A binder for this site has to satisfy two kinds of surface at once. Part of it is greasy and aromatic, and wants close-fitting hydrophobic side chains. The rest is positively charged or exposes polar backbone, and wants partners that can pair charges or form hydrogen bonds. The target is a DUF1801 domain-containing protein from Actinomycetota, and the binder is a 64-residue minibinder. Structures and outcomes alike are computed here, not measured, so experiments may disagree.

Target sequence: MRVDASTIPEYFEAAGDRESDLREIDRIITQAAPDLKRQLFVGPSITMIGYGEMTWERPSGSGVWPLLGVALQKHYFAVYVAATRDGVMLAEHYSDRLGKTNNGKSCIRFRRVSDIDETEFANAVTDAVAWAEVQEERFGRNCAVPLLDGTGTE

Starting binder sequence: EEFTEEDKTLLSFFFESMNYDVEFDGSTAKLRATSDIDEDIAELAKEFFKLFLANSGLSFKIEQ

A model of the two together, with the target as the first chain:
Amino acid sequence: MRVDASTIPEYFEAAGDRESDLREIDRIITQAAPDLKRQLFVGPSITMIGYGEMTWERPSGSGVWPLLGVALQKHYFAVYVAATRDGVMLAEHYSDRLGKTNNGKSCIRFRRVSDIDETEFANAVTDAVAWAEVQEERFGRNCAVPLLDGTGTE
Amino acid sequence: EEFTEEDKTLLSFFFESMNYDVEFDGSTAKLRATSDIDEDIAELAKEFFKLFLANSGLSFKIEQ
């Protein structure tokens, strides 16, 4: 979902009555992966808090995508993860271990932060970082775990 | 030619963030909306996928 926000503080404000849950999701991610650069990401159809940076390249063009993202959706939170474990996408790998979630291949969907198992969610974040650190391909080269950028967080 | 693991990872993230499920079948990616999608969003998804696949033997198909 697109959100009318140009900074991470504005994105938290846009959460309205869901702001405390969004801050808790952010806290879990930043504590599990403290070295990931946190920045607001505006994609074609979505605004989200992005964690980490990955480059994709094709003959037709190139771009940057987050390793992890947290998005406000109309009725739920969505956490997106661009990683695999044992040939399976990480969100699928954790699909029955995270509590009250509805997972796709790359996304973990839930209504409240209290719906998720915090320990298993932090494990999924740690697995995504570990996956990124060993990538030599276009997704993980030279930026597997970028440092936190202070401009969007404070 | 087939989608690489990197392509599948990126495209799954990208399209699921736009409320499309994606299934990879050889050289074709099959897209199915998981909710009501605005026409503007649907058009952006198509334009991105066309750009991503330009000059390749890969294709996509939107399903009901």
């Amino acid at each position: 979902m697109r959100v009318d926000a140009s900074t991470i503080p504005e994105y938290f404000e846009a959460a309205g009555d869901r702001e405390s849950d969004l801050r808790e999701i952010d806290r879990i991610i930043t504590q599990a992966a403290p070295d990931l650069k946190r920045q607001l990401f505006v994609g074609p159809s979505i605004t989200m808090i992005g964690y980490g940076e990955m480059t994709w390249e094709r003959p037709s063009g190139s771009g940057v995508w987050p390793l992890l993202g947290v998005a406000l959706q109309k009725h739920y939170f969505a956490v997106y993860v661009a990683a695999t474990r044992d040939g399976v996408m990480l969100a699928e790998h954790y699909s029955d271990r995270l509590g009250k979630t509805n997972n796709g291949k790359s996304c973990i969907r839930f209504r409240r932060v209290s719906d998720i198992d915090e320990t298993e969610f932090a494990n999924a974040v740690t697995d995504a970082v570990a996956w990124a650190e060993v990538q030599e391909e276009r997704f993980g080269r030279n930026c597997a775990v970028p440092l936190l950028d202070g401009t969007g967080t404070e | 030619e087939e989608f690489t693991e990197e392509d599948k990872t990126l495209l799954s993230f990208f399209f699921e963030s736009m409320n499309y499920d994606v299934e990879f079948d050889g050289s074709t990616a099959k897209l199915r909306a998981t909710s009501d999608i605005d026409e503007d969003i649907a058009e952006l998804a198509k334009e991105f996928f066309k750009l991503f696949l330009a000059n390749s033997g890969l294709s996509f198909k939107i399903e009901q």

On the target, Trp56, Trp65, Tyr80, Val81 and Ala82 form the greasy part, with Met89 and Phe139 nearby. Arg58, Lys105 and Arg109 supply positive charge, and the stretch from Lys105 to Cys107 offers backbone groups. The binder meets this surface mainly with helix 1, helped by helix 2 and strand 1. Each step below is compared with the incumbent, the best design up to that point.

### Step 1: Asp7Gln/Leu10Thr/Ser17Lys

All three replacements are on binder helix 1. In the starting design, Asp7 forms a salt bridge with target Arg58, Leu10 packs against Trp56 and Phe139, and Ser17 sits against Ile46 and Tyr80.

If Asp7Gln/Leu10Thr/Ser17Lys is introduced, the predicted verdict for binding is severe impairment. The starting design remains the incumbent. The model does not settle on a reliable placement, so no new contacts can be read. Losing the charge at 7 and the greasy side chain at 10 may both hurt, but the blame cannot be divided.

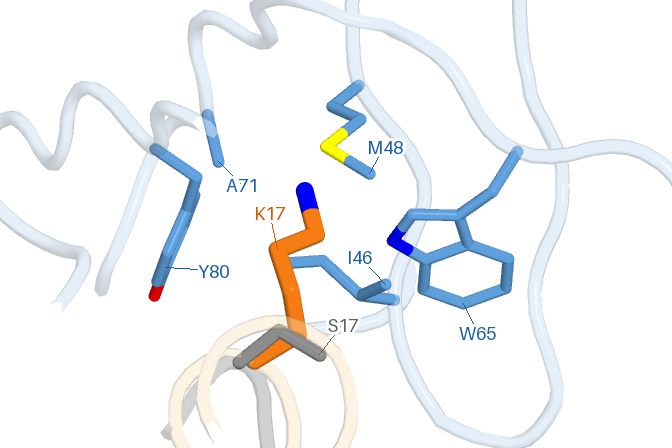
Close-up of Ser17Lys laid onto the earlier design's pose, with the old side chain in gray, the new one in orange and target residues including Ile46, Trp65 and Tyr80 in blue. In every panel, a dashed line is a polar contact in that particular model; some don't hold up in repeat predictions, and the text doesn't count them.

### Step 2: Glu16Leu

Binder Glu16, on helix 1, packs against target Gly104, Lys105 and Cys107. Its side chain hydrogen-bonds to the backbone of Lys105, Ser106 and Cys107, and to Ser106 itself.

Once Glu16Leu is introduced, the binder becomes, by prediction, a weaker binder. The incumbent stays. The variant's pose is too uncertain to give contacts, but leucine cannot form the side-chain hydrogen bonds that glutamate does, which probably matters here.

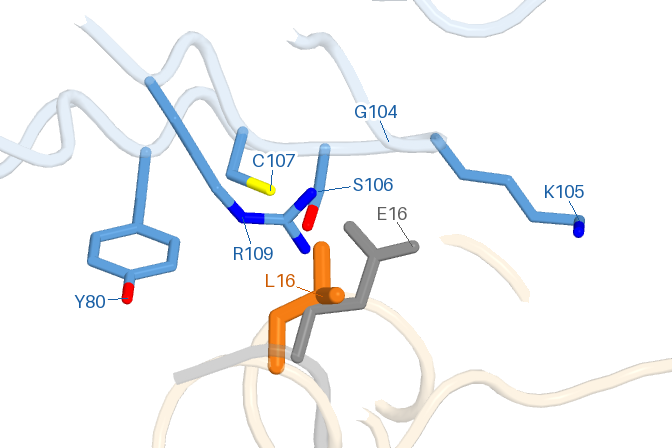
Close-up of Glu16Leu laid onto the earlier design's pose, near target Gly104, Lys105, Ser106 and Cys107.

### Step 3: Glu5Leu

Binder Glu5 lies near the start of helix 1 and has no lasting contact with the target.

Carrying Glu5Leu, the modelled complex with the target appears more stable than the incumbent. The replacement is carried forward. Leu5 now packs against target Thr84 and Gly87. Elsewhere, binder Lys8 gains Met89 and Phe24 gains Lys105, while Phe14 and Leu44 lose Pro44 and Met18 loses Ser45. A likely reason is that an idle charged side chain gives way to a greasy one that finds a surface to cover.

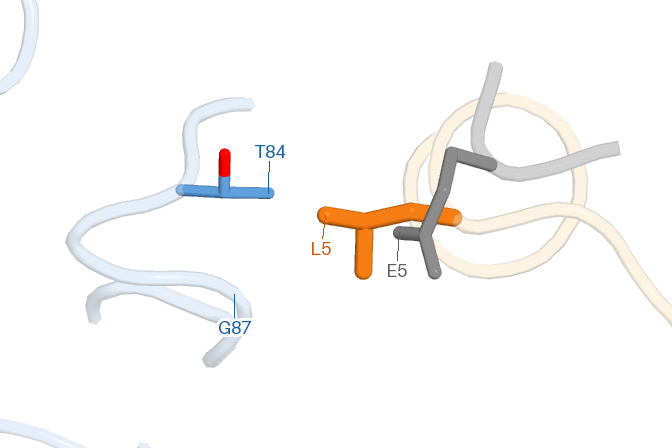
Close-up of Glu5Leu beside target Thr84 and Gly87.

### Step 4: Leu10His/Asp21Leu/Glu23Asp

In the incumbent, Leu10 on helix 1 packs against target Trp56 and Trp65. On strand 1, Asp21 forms a salt bridge with Arg109 and Glu23 another with Lys105.

The Leu10His/Asp21Leu/Glu23Asp variant should, by prediction, bind the target far less tightly than the incumbent, which is kept. No trustworthy pose emerges. Histidine is more polar than leucine and may suit the tryptophans less well at position 10, though the strand replacements could share the cost.

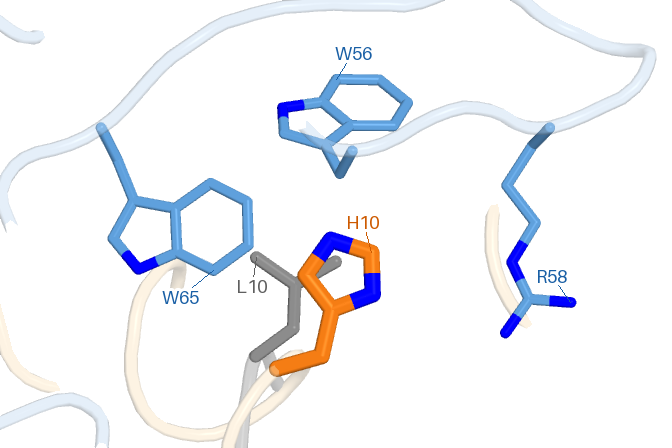
Close-up of Leu10His laid onto the earlier design's pose, near target Trp56, Arg58 and Trp65.

### Step 5: Phe13Leu

Binder Phe13 sits mid-helix 1, packed against target Met48, Trp65, Pro66, Tyr80, Val81 and Ala82. Its backbone hydrogen-bonds to Ser106.

Should Phe13Leu be adopted, the target is predicted to be held more tightly. Leu13 is carried forward. It touches less than Phe13 did, keeping Trp65 and Ala82 and adding packing on Ser106. Around it, the Glu16 backbone gains a hydrogen bond to Tyr80, Ser17 reaches Trp65, and binder Asp40 forms a salt bridge with target Arg2. Lys8, Leu10 and Leu51 each give up a contact. Perhaps the smaller greasy side chain lets its neighbours settle better.

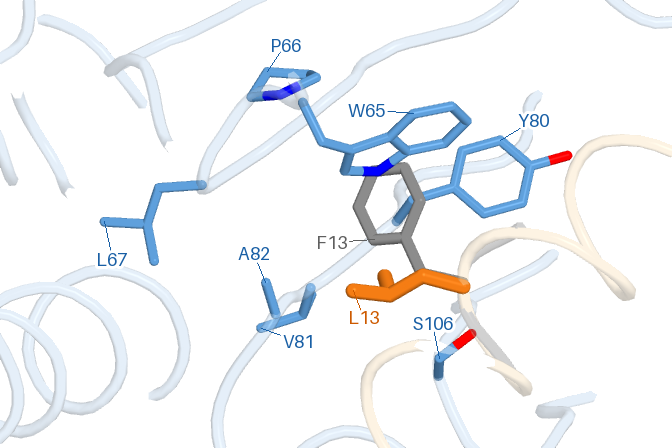
Close-up of Phe13Leu among target Trp65, Tyr80, Val81, Ala82 and Ser106.

### Step 6: Glu16Asp

Glu16 still makes the contacts described in step 2, plus the new backbone hydrogen bond to target Tyr80.

Record for Glu16Asp. Predicted outcome: large loss of affinity. The incumbent stays. Asp16 keeps its side-chain hydrogen bonds at Ser106 but loses those to the backbone of Lys105 and Cys107, along with the packing on Gly104 and Lys105. The charge is unchanged, so the shorter reach of aspartate is the likely problem.

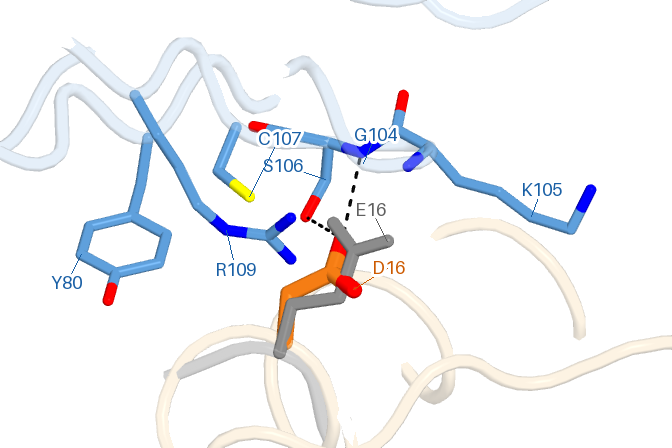
Close-up of Glu16Asp near target Tyr80, Lys105, Ser106 and Cys107.

### Step 7: Leu13Thr/Ala54Gly

Leu13 packs against target Trp65, Ala82 and Ser106. Ala54, in a binder loop, has no lasting target contact.

If Leu13Thr/Ala54Gly is introduced, the predicted verdict for binding is severe impairment, and neither replacement is kept. Thr13 holds the old contacts and adds Val81, a hydrogen bond to Trp65 and a backbone one to Ser106, while Gly54 only grazes Ser60. The contacts therefore do not explain the loss. Threonine's polarity in a greasy spot is one possibility, but Ala54Gly is not separated from it.

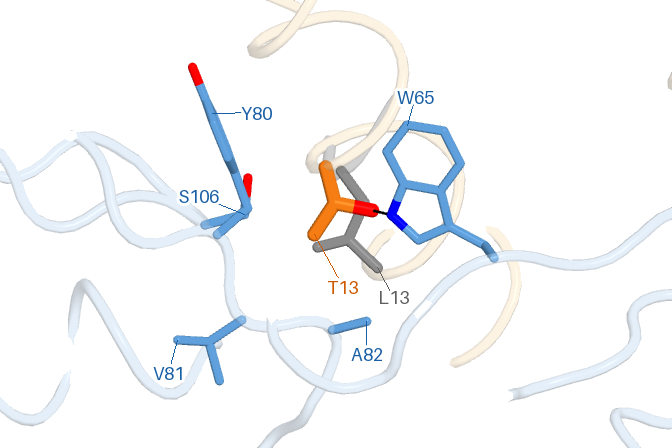
Close-up of Leu13Thr near target Trp65, Val81, Ala82 and Ser106.

### Step 8: Leu51Ile

Binder Leu51, on helix 2, makes only marginal contact with target Ser60.

Once Leu51Ile is introduced, the binder becomes, by prediction, neither a tighter nor a weaker binder. Leu51 is retained. Ile51 gains a backbone hydrogen bond to Ser60, but the side chains are alike in size and greasiness, which fits the flat result.

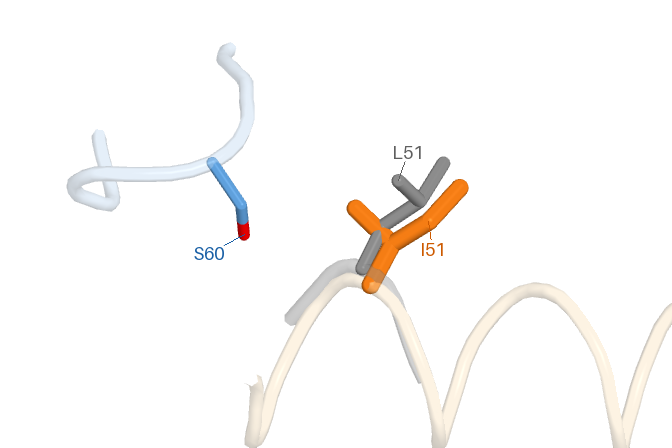
Close-up of Leu51Ile beside target Ser60.

### Step 9: Asp21Glu

Asp21, on strand 1 of the binder, forms a salt bridge with target Arg109.

Carrying Asp21Glu, the modelled complex with the target appears about as stable as the incumbent, which is unchanged. Glu21 has no lasting target contact, and the Glu16 backbone loses its hydrogen bond to Tyr80. The salt bridge probably contributes little in this context.

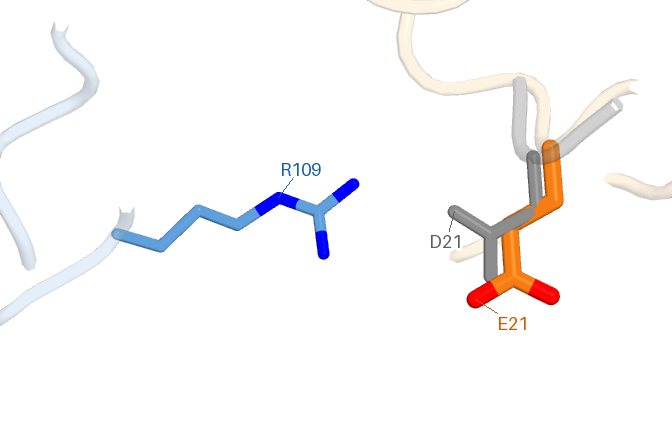
Close-up of Asp21Glu beside target Arg109.

### Step 10: Leu13Glu/Phe14Trp/Phe24Tyr

Leu13 packs against target Trp65, Ala82 and Ser106, and its neighbour Phe14 against Trp56 and Trp65. Phe24, on strand 1, covers Lys105.

The Leu13Glu/Phe14Trp/Phe24Tyr variant should, by prediction, bind the target much less tightly than the incumbent. All three are dropped. The pose cannot be trusted. A negative charge at 13 would probably sit badly against this greasy surface, but the aromatic swaps are not tested apart from it.

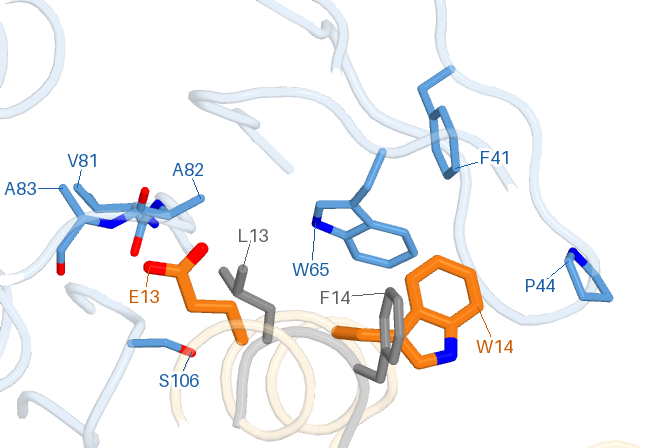
Close-up of Leu13Glu and Phe14Trp laid onto the earlier design's pose, near target Pro44, Trp65, Val81, Ala82 and Ser106.

### Step 11: Ser17Ile/Ile41Val/Phe52Val

Ser17 packs against target Ile46, Trp65 and Tyr80. On helix 2, Ile41 packs against Arg2 and Ser45, and Phe52 against Trp56 and Arg58, with a backbone hydrogen bond to Arg58.

Should Ser17Ile/Ile41Val/Phe52Val be adopted, the target is predicted to be held more weakly. The incumbent stays. Ile17 keeps the same contacts, Val41 loses its own, and Val52 retains only backbone hydrogen bonds, to Arg58 and Ser60. Ser12 also loses Met89 and Ser106, while Leu10 gains Arg58. The smaller valines may not fill the space on helix 2, though the effects are not separated.

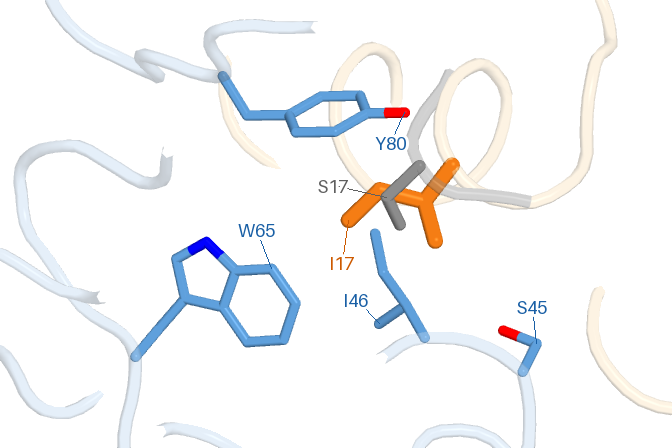
Close-up of Ser17Ile near target Ser45, Ile46, Trp65 and Tyr80.

### Step 12: Thr9Glu/Glu16Asp/Ile62Ala

Thr9 packs against target Thr84, and Glu16 makes its usual hydrogen bonds along Lys105 to Cys107. Ile62, on strand 3, has no lasting target contact.

Record for Thr9Glu/Glu16Asp/Ile62Ala. Predicted outcome: large loss of affinity. Nothing is carried forward, and no dependable pose is available. Glu16Asp alone is already costly in step 6, so it may account for much of this, but the other two remain unjudged.

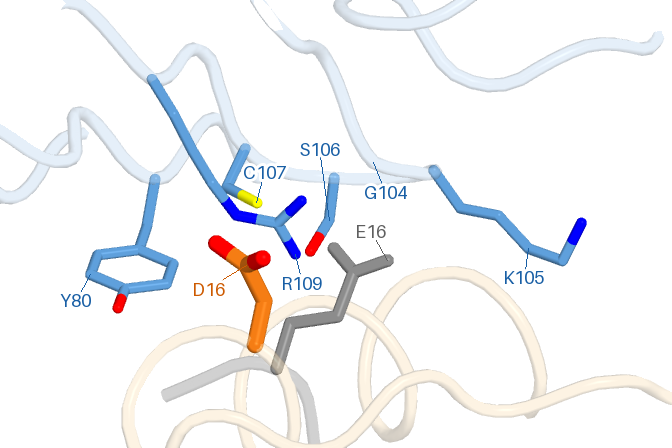
Close-up of Glu16Asp laid onto the earlier design's pose, near target Tyr80, Lys105, Ser106 and Cys107.

### Step 13: Glu16Leu/Phe52His

Glu16 hydrogen-bonds as before, and Phe52 packs against target Trp56 and Arg58.

If Glu16Leu/Phe52His is introduced, the predicted verdict for binding is severe impairment. Both are set aside. The model gives no firm placement. Leucine again removes the hydrogen-bonding group at 16, a likely part of the loss; the share due to His52 is unknown.

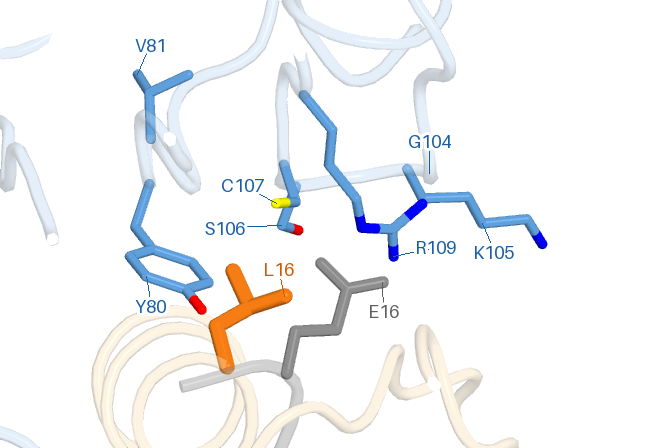
Close-up of Glu16Leu near target Tyr80, Lys105, Ser106 and Cys107.

### Step 14: Leu10Val/Ser17Phe/Leu51His

Leu10 packs against target Trp56, Ser17 against Ile46, Trp65 and Tyr80, and Leu51 lightly meets Ser60.

Once Leu10Val/Ser17Phe/Leu51His is introduced, the binder becomes, by prediction, a much weaker binder. The incumbent stays. Phe17 adds packing on Gly43 and Met48 and a backbone hydrogen bond to Ser45, Met18 gains Pro44, and Asn19 gains a hydrogen bond to Gln73. Against that, Val10 loses Trp56, His51 is no better placed than Leu51, and Arg2 loses both Asp40 and Ile41. Valine's shorter side chain may explain the loss at 10, but the contacts do not account for the size of the drop.

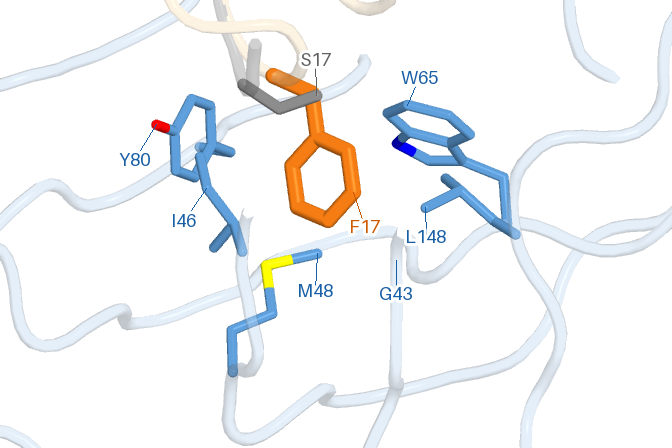
Close-up of Ser17Phe near target Gly43, Ile46, Met48, Trp65 and Tyr80.

### Step 15: Thr34Ile/Phe52Ile

Thr34, in a binder loop, grazes target Arg109. Phe52 packs against Trp56 and Arg58, with its backbone hydrogen bond to Arg58.

Carrying Thr34Ile/Phe52Ile, the modelled complex with the target appears more stable than the incumbent. Both are carried forward. Ile52 keeps every contact of Phe52, and Ile34 lightly touches Tyr76 as well as Arg109. Leu13 gains Met89, Phe48 gains Pro44, and Leu51 now packs on Ser60. A compact greasy side chain at 52 may fit better than the aromatic ring, but the pair is not split.

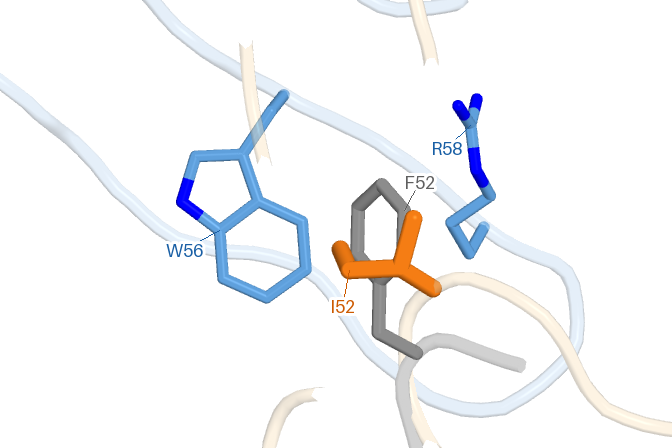
Close-up of Phe52Ile against target Trp56 and Arg58.

### Step 16: Glu16Ala/Val22Arg

Glu16 keeps its side-chain hydrogen bonds to the Lys105 to Cys107 stretch, and Val22 on strand 1 brushes Lys105.

The Glu16Ala/Val22Arg variant should, by prediction, bind the target far less tightly than the incumbent, which is kept. Its pose is unreliable. Alanine has no side-chain group to hydrogen-bond with, a probable cause, though Arg22 may add to it.

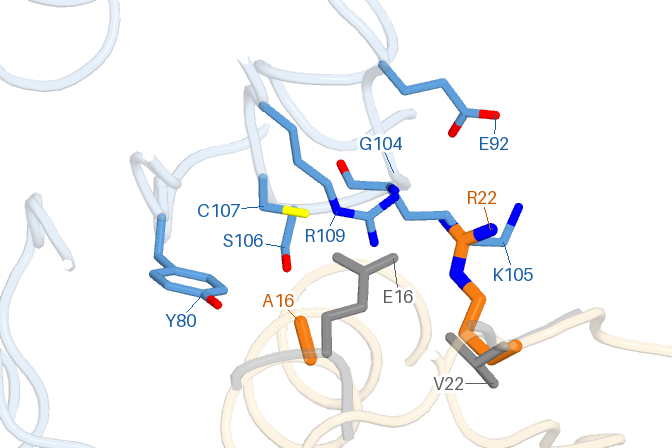
Close-up of Glu16Ala and Val22Arg laid onto the earlier design's pose, near target Lys105, Ser106, Cys107 and Arg109.

### Step 17: Leu5Trp/Phe14Tyr/Glu16Ser

Leu5 packs against target Thr84 and Gly87, Phe14 against Trp56 and Trp65, and Glu16 holds the same backbone stretch.

Should Leu5Trp/Phe14Tyr/Glu16Ser be adopted, the target is predicted to be held much more weakly. None is kept, and no contacts can be read with confidence. Serine is polar but much shorter than glutamate, so it may not reach the same partners; the other two cannot be cleared or blamed.

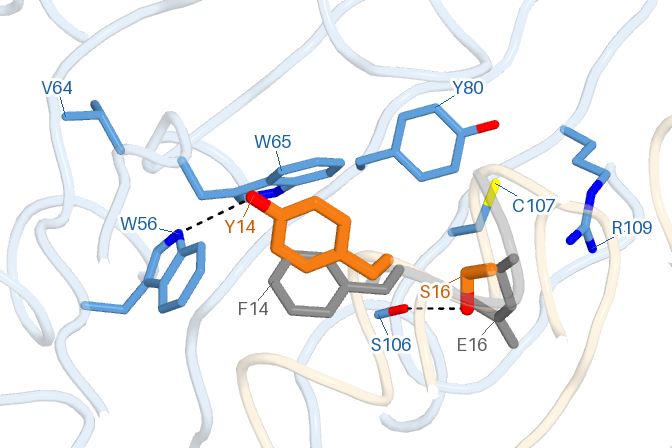
Close-up of Phe14Tyr and Glu16Ser near target Trp56, Trp65, Ser106 and Cys107.

### Step 18: Phe24Leu

Phe24, on strand 1 of the binder, packs against target Lys105.

Record for Phe24Leu. Predicted outcome: loss of affinity. Phe24 is retained. Leu24 has no lasting contact with the target. The broad aromatic ring probably covers the lysine side chain better than leucine can.

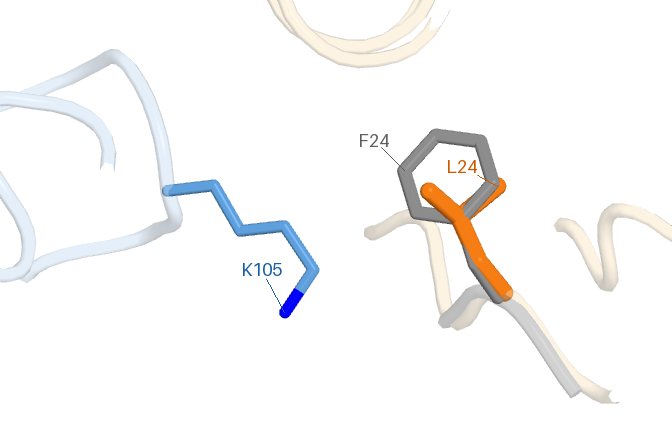
Close-up of Phe24Leu beside target Lys105.

### Step 19: Glu6Ser/Phe14His/Ala42Val

Glu6, on helix 1, forms a salt bridge with target Arg58, packs on Phe139 and hydrogen-bonds to its backbone. Phe14 packs against Trp56 and Trp65. Ala42, on helix 2, has no lasting target contact.

If Glu6Ser/Phe14His/Ala42Val is introduced, the predicted verdict for binding is improvement, and all three are carried forward. Ser6 keeps only the hydrogen bond to the Phe139 backbone, His14 keeps Trp65, and Val42 still touches nothing. Leu13 gains Phe139, while Phe48 exchanges Pro44 for Trp56. These changes do not clearly explain the gain, and the three are not separated.

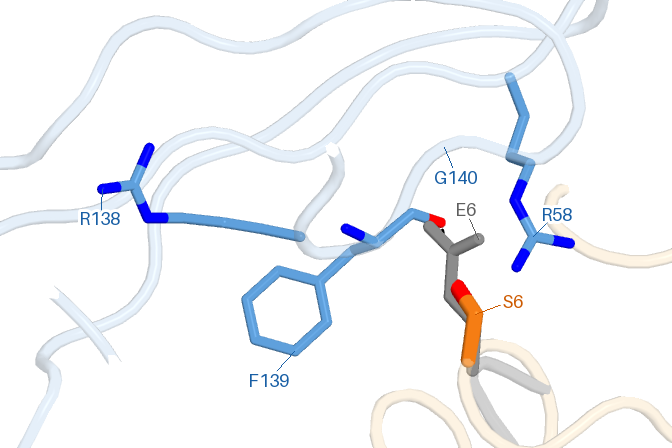
Close-up of Glu6Ser near target Arg58, Phe139 and Gly140.

### The resulting design

The step 19 design is the overall best, with a predicted affinity far better than the start. It carries Glu5Leu, Glu6Ser, Phe13Leu, Phe14His, Thr34Ile, Ala42Val and Phe52Ile.

Final binder sequence: EEFTLSDKTLLSLHFESMNYDVEFDGSTAKLRAISDIDEDIVELAKEFFKLILANSGLSFKIEQ

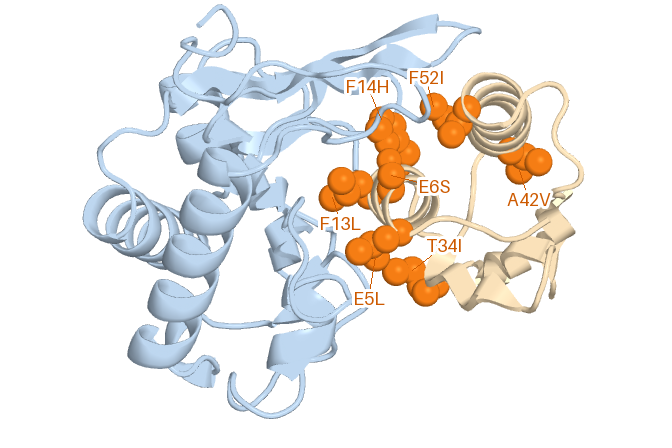
The whole final complex, with the target in pale blue, the binder in pale orange and the side chains that differ from the start as orange spheres.

### What this target wants from a binder

The predictions most consistently favor glutamate at binder position 16, long enough and polar enough to hydrogen-bond along target Lys105 to Cys107. Leucine and aspartate each cost affinity alone, and alanine and serine appear only in weakened combinations. Both reach and hydrogen-bonding ability seem to matter.

Against the greasy surface, medium-sized hydrophobic side chains are favored. Leucine at 13 is predicted to beat phenylalanine, while threonine and glutamate there appear only in losing groups. Leucine at 5 is better than glutamate, covering Thr84 and Gly87. Leucine at 10 is worth keeping near Trp56, since threonine, histidine and valine all come with losses, though never alone. Isoleucine at 52 looks suitable beside Trp56 and Arg58, with the doubt that it arrives alongside Thr34Ile.

Phenylalanine at 24 is favored over leucine for covering Lys105. Serine at 17 is a cautious choice: lysine, isoleucine and phenylalanine all accompany losses, but none is isolated.

Charge pairs deserve individual judgement. Asp21 can lose its bridge to Arg109 at no predicted cost, and Glu6 gives up its bridge to Arg58 within a set that improves. Asp7, which pairs with Arg58 and Arg141 in the final model, is best left alone, as its only replacement sits in a losing group.

What to avoid, then, is shortening or neutralizing position 16, placing charge at 13, and assuming that more contact means tighter binding: Phe13Leu touches less and is predicted to do better, while the Ser17Phe combination gains contacts at 17 and is predicted to do much worse.